Side-chain changes in a minibinder against the HigB toxin

A binder at this site on HigB, a bacterial toxin of a type II toxin-antitoxin system, had to cover strands, a loop and part of a helix where nonpolar side chains lay among charges and backbone amides. Burying nonpolar surface is generally favorable, whereas polar groups stripped of water need new partners.

The target sequence was: MQLVGLKVLHEFMKQHLDIQGPLETWIQEVREASWKTTLEIKARYASASFLSDNRVIFNVKGNKYRLLVKVGFNLQTVLIQRIGTHAEYDKWDL

The starting 66-residue minibinder was: QNAALEELRRELLELRDKRIIKIGKMKDEEAKIMFKEFVDLSAEVLTKEDYKELFNRLVAERKKNQ

In silico complex, binder last:
């Protein structure tokens, strides 16, 4: 699938060096994936949360980091909306 | 804030431009689904002016395939 908004992830990696490995793995997985439904995402990422409007929250490096995306299944595109620590996530207005 | 949104807007417009030829060849129902999904995906970033421009370009591209 196509990723949009990778700059947000790269800036976060500079500030959180321990996410680099796990997040690069997630990036590569998404680029290689062809998910057609949320069920396919859940099958690969069992701990992911699914919100309205095709939004998905991934856990990265255990529960330490949260990644919010919006998915266009027909466009085969993943838009990066937000990334943060677990503590920052608790303050998001979702 | 403004710079980050402008970069994301640019990326979304580039994504659209890369796919406009393929969507221009789709049947009307499929093209409507793809355009609607793009609008839904980009709604927090793109403006009505952006969508008018993209719609006009899509109409022109589809006209080439008639």
């Amino acid at each position: 699938m196509q990723l949009v908004g990778l700059k947000v992830l790269h800036e976060f990696m500079k500030q959180h060096l321990d996410i680099q490995g796990p997040l690069e793995t997630w990036i590569q997985e998404v680029r290689e994936a062809s998910w057609k439904t949320t069920l396919e995402i859940k099958a690969r990422y069992a701990s992911a949360s699914f919100l309205s409007d095709n939004r998905v929250i991934f856990n990265v490096k255990g529960n330490k980091y949260r990644l919010l995306v919006k998915v266009g299944f027909n466009l085969q595109t993943v838009l990066i909306q937000r990334i943060g620590t677990h503590a920052e996530y608790d303050k998001w207005d979702l | 804030q403004n710079a980050a949104l402008e970069e994301l807007r640019r990326e979304l417009l580039e994504l659209r431009d890369k796919r406009i030829i393929k969507i221009g060849k789709m049947k009307d129902e499929e093209a409507k689904i793809m355009f609607k999904e793009f609008v839904d995906l980009s709604a927090e970033v793109l403006t009505k002016e952006d969508y008018k421009e993209l719609f006009n370009r899509l109409v022109a591209e589809r006209k080439k395939n008639q």

All structures and binding effects below, however plausible, were computed and not measured. Each mutant was made from and compared with the template, meaning the best design up to that point. Changes always refer to the binder.

The Glu37Lys mutant was predicted to perform far worse than the template. From the binder's second helix, Glu37 had rested against target Gly72, Asn74 and Leu75, hydrogen bonding to the backbone of Phe73, Asn74 and Leu75 and to the Asn74 side chain. The mutant could not be placed reliably on the target. Lysine cannot accept hydrogen bonds, which may have made it a poor partner for this loop.

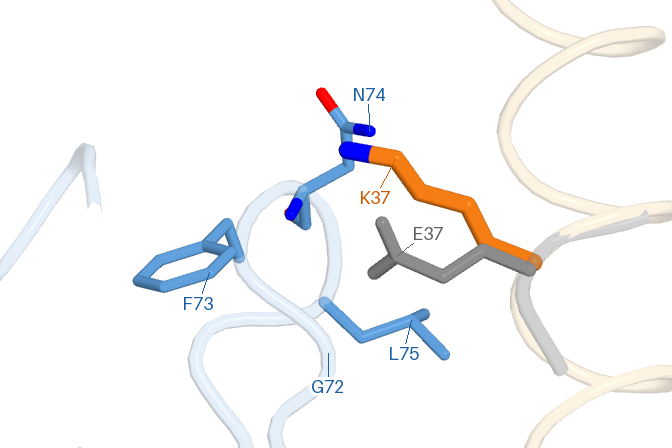
Glu37Lys is laid onto the template's pose near target Gly72 to Leu75, with the old side chain gray, the new one orange and target residues blue. Throughout, dashed lines are the polar contacts of just the one model drawn; the text goes by what most predictions agree on, which may be fewer bonds.

With Arg19Asp, in the first helix, modelled binding was indistinguishable from the template's. Arginine had lain against target Leu75 and hydrogen bonded to its backbone, while aspartate only grazed that residue. The arginine's contacts therefore seemed to bring little net benefit.

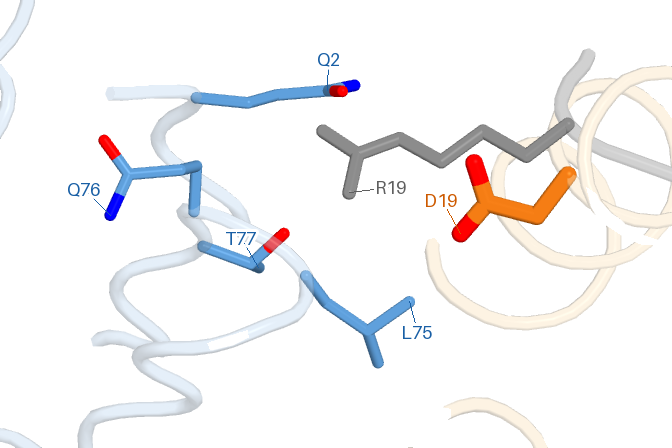
Arg19Asp is shown with target Gln2, Leu75, Gln76 and Thr77.

Leu8Gln/Glu37Met made predicted binding much weaker. Binder Leu8, in the first helix, had touched target Leu79, and Glu37 had bonded to the target loop. No dependable bound structure emerged. Making a nonpolar contact polar and removing the carboxylate could both have contributed.

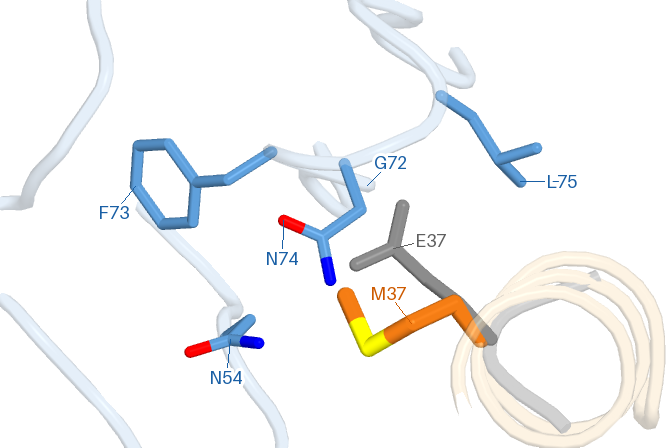
Glu37Met of the double mutant is shown with target Asn54 and Gly72 to Leu75.

Relative to the template, Ile33Val gave an equivalent binder in the prediction. Isoleucine in the second helix had leaned on target Asn74, which the shorter valine hardly reached, suggesting a dispensable contact.

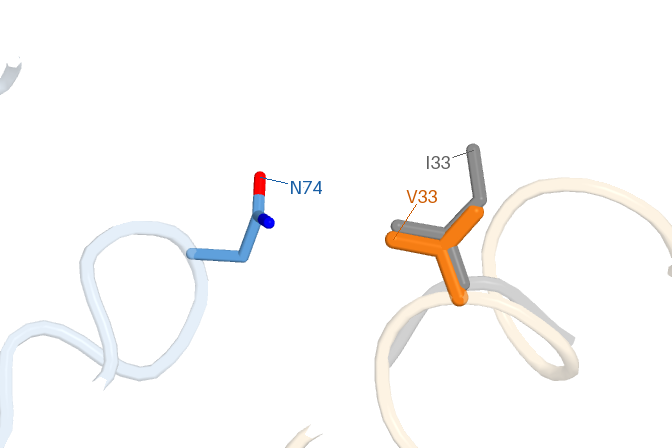
Ile33Val is shown beside target Asn74.

Introduced into the template, Arg19Leu produced a computed gain in binding and was kept. Leucine gave up the backbone hydrogen bond but stayed against target Leu75. That nonpolar side chain probably preferred a hydrocarbon neighbor to either arginine or aspartate.

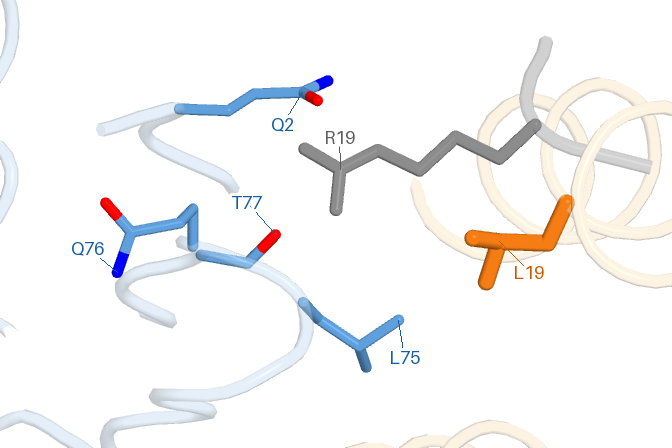
Arg19Leu is shown with target Gln2, Leu75, Gln76 and Thr77.

With Tyr51His, binding was expected to be comparable, and the template stayed as it was. Neither side chain at this third-helix position made lasting contact with the target.

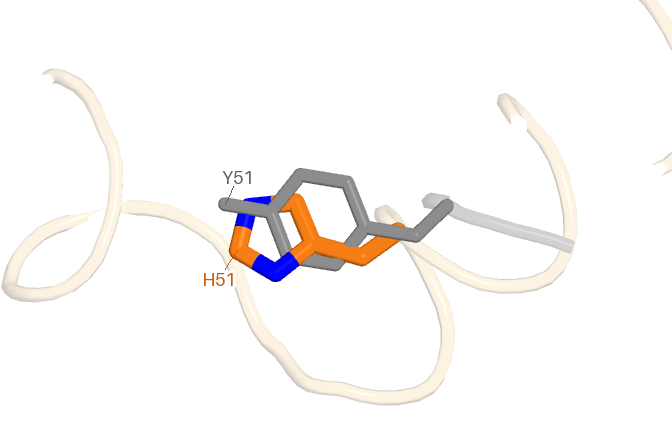
Tyr51His is shown with no target residue near enough to draw.

The Leu8Met mutant performed better in the prediction and became the template. Leucine had by then been touching target Val4 and Leu79. Methionine retained Leu79, and binder Leu12 now reached that residue too. The flexible, unbranched side chain may have let the first helix settle more snugly on the target's strands.

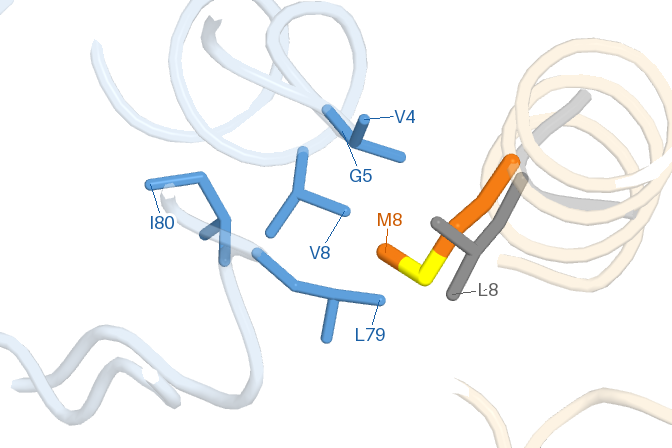
Leu8Met is shown with target Val4, Gly5, Val8, Leu79 and Ile80.

Set against this template, Glu37Met alone showed inferior modelled binding. Methionine still covered target Gly72, Asn74 and Leu75 but made none of glutamate's hydrogen bonds. Target Leu75 also lost its contact with binder Met34 and gained one with binder Leu41. Filling the space apparently did not compensate for leaving the loop without a polar partner.

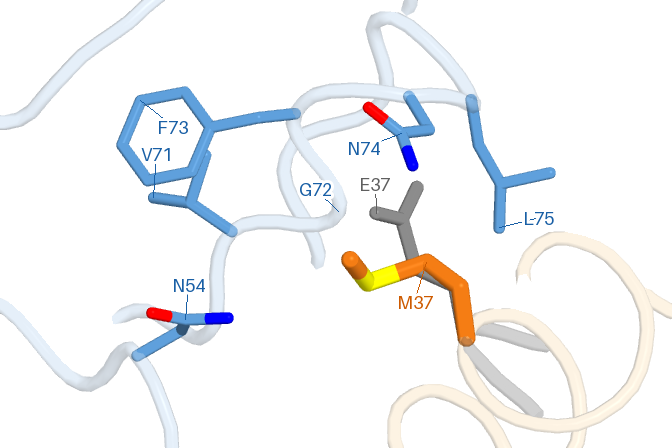
Glu37Met is shown with target Asn54 and Val71 to Leu75.

Glu37Thr made predicted binding no different, and glutamate stayed. Threonine lost the bonds to the target backbone but kept the packing against Gly72, Asn74 and Leu75 and the hydrogen bond to the Asn74 side chain. Compared with methionine, this suggested that the side-chain bond mattered more than those to the backbone, and that a negative charge was not required.

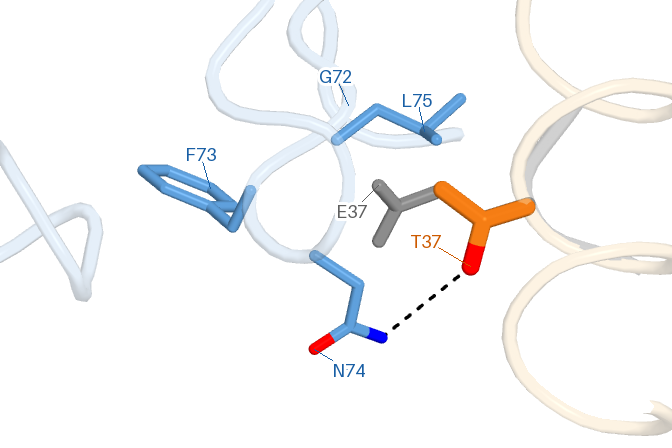
Glu37Thr is shown with target Gly72 to Leu75.

Leu41Met, in the second helix, yielded a binder computed to be equivalent to the template. Both side chains lay on target Thr77 and Leu79, and methionine exchanged target Lys70 for Val71. This patch seemed to accept either medium-sized nonpolar residue.

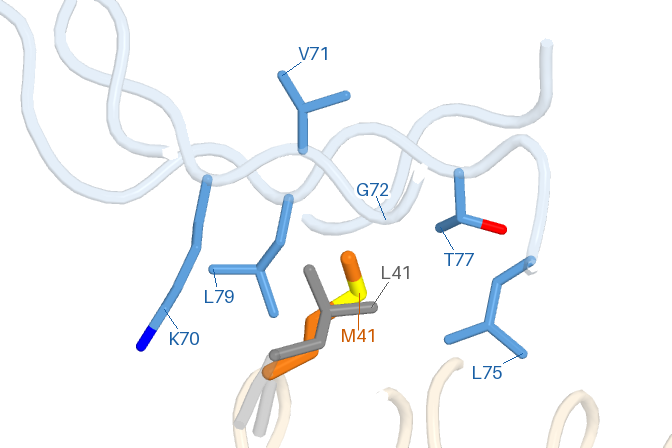
Leu41Met is shown with target Lys70, Val71, Gly72, Leu75, Thr77 and Leu79.

Glu37Leu produced a loss in predicted binding. Of glutamate's contacts, leucine preserved only the packing against target Asn74. Binder Met34 left target Leu75, while binder Leu15 and Leu41 picked up target Thr77 and Leu75, respectively. As with methionine, the missing hydrogen bonds were the likely cause.

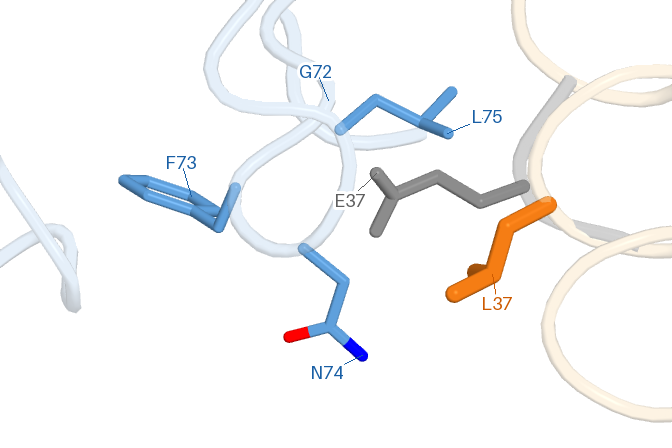
Glu37Leu is shown with target Gly72 to Leu75.

With Glu11Arg, in the first helix, binding was expected to be comparable. Arginine stayed against target Val4 and hydrogen bonded to the backbone of target Leu3 in place of Gly5. Binder Ala3 replaced binder Glu7 against target Lys7, and binder Met8 reached Val4. Either charge seemed workable, perhaps because both residues offered a hydrocarbon stem and a polar tip.

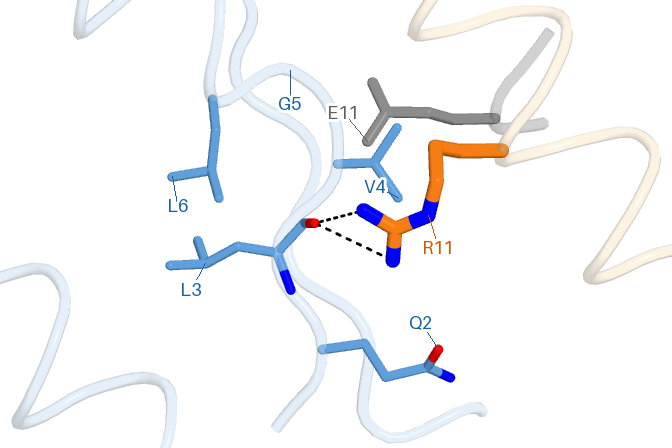
Glu11Arg is shown with target Gln2 to Leu6.

The Gln1Ser mutant was predicted to outperform the template and was carried forward. At the binder's N-terminus, glutamine had only brushed Glu11 of the target helix, whereas serine hydrogen bonded to it. A short residue loses little freedom in making such a bond, which may explain the gain.

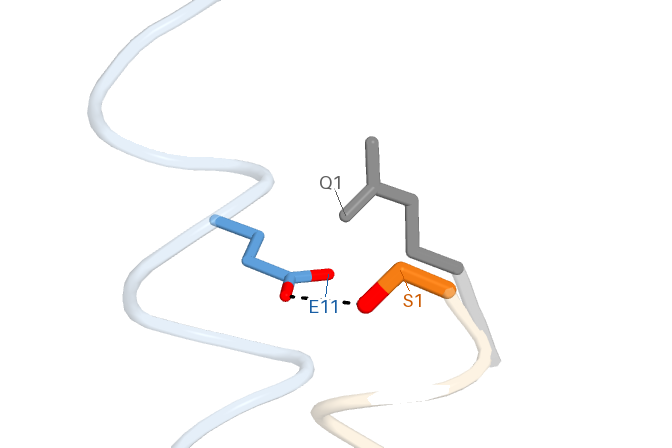
Gln1Ser is shown beside target Glu11.

Set against the template, Tyr51His/Leu54Phe showed superior computed binding, and both changes were kept. Neither third-helix position touched the target steadily before or after, and binder Glu37 lost its bond to the backbone of target Phe73, so the contacts did not explain the result. Tyr51His alone had been neutral in an earlier template, but Leu54Phe was never tested separately.

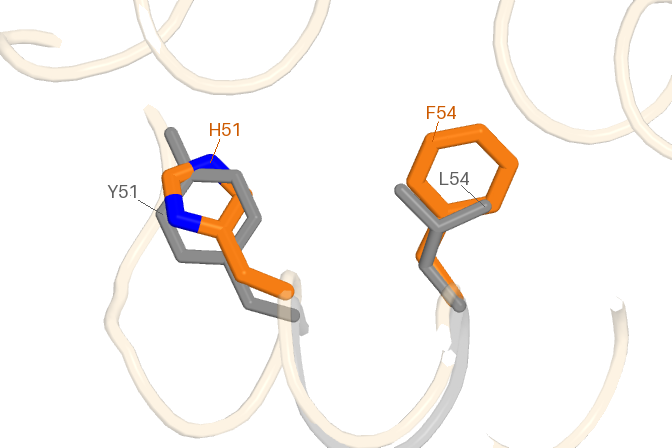
Tyr51His/Leu54Phe is shown with no target residue near enough to draw.

Ala3Asp left modelled binding about the same. Near the start of the first helix, alanine had skimmed target Lys7, and aspartate skimmed both Lys7 and target Glu11. The new charge was probably too peripheral to matter.

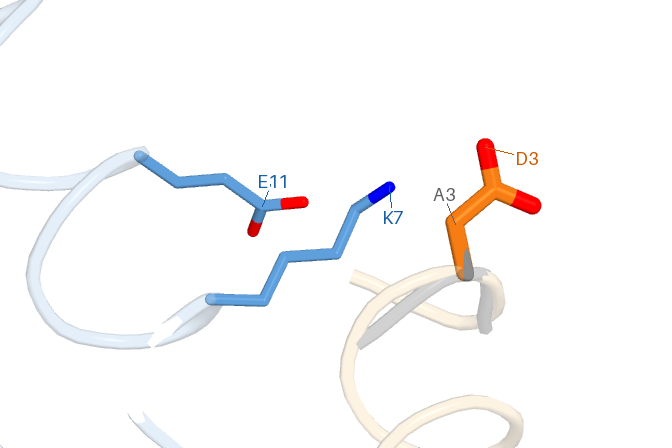
Ala3Asp is shown with target Lys7 and Glu11.

Relative to the template, Leu12Gln/Leu41Phe made a far poorer binder in the prediction. Binder Leu12 had covered target Val4 and Leu79, which glutamine scarcely touched. Phenylalanine at 41 kept target Thr77 and Leu79, lost Lys70 and added Gly72 and Leu75. Binder Ala4 and Met8 also parted from target Val8 and Gly5, respectively. Polarity at 12, bulk at 41 or both may have unseated the first helix.

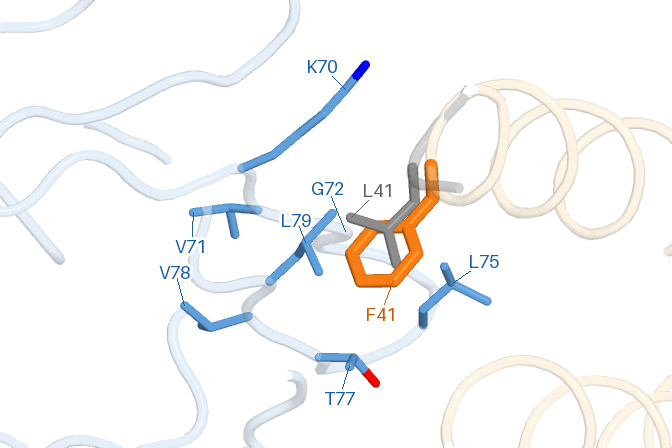
Leu41Phe of the double mutant is shown with target Lys70 to Gly72, Leu75 and Thr77 to Leu79.

The best design overall carried Gln1Ser/Leu8Met/Arg19Leu/Tyr51His/Leu54Phe. It was predicted to bind far better than the start, with a confidently modelled interface.

Its sequence was: SNAALEEMRRELLELRDKLIIKIGKMKDEEAKIMFKEFVDLSAEVLTKEDHKEFFNRLVAERKKNQ

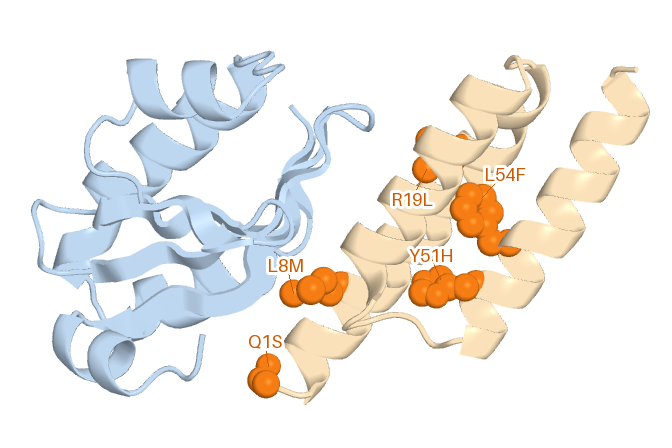
The whole final complex is shown with the target pale blue, the binder pale orange and side chains differing from the start as orange spheres.

The predictions favored nonpolar cover for target Val4, Leu75 and Leu79, supplied by binder Met8, Leu12, Leu19, Met34, Phe38 and Leu41. Methionine was preferred to leucine at 8, leucine was preferred to the charged residues tried at 19, and either leucine or methionine served at 41. They also favored a hydrogen-bonding partner for target Asn74 at binder position 37, either glutamate or threonine, and serine at position 1 to engage target Glu11. Binder position 11 accepted a long side chain of either charge, and the His51/Phe54 pair helped from outside the interface. The choices to avoid were lysine, methionine or leucine at 37, and the pairs that combined glutamine at 8 with methionine at 37, or glutamine at 12 with phenylalanine at 41.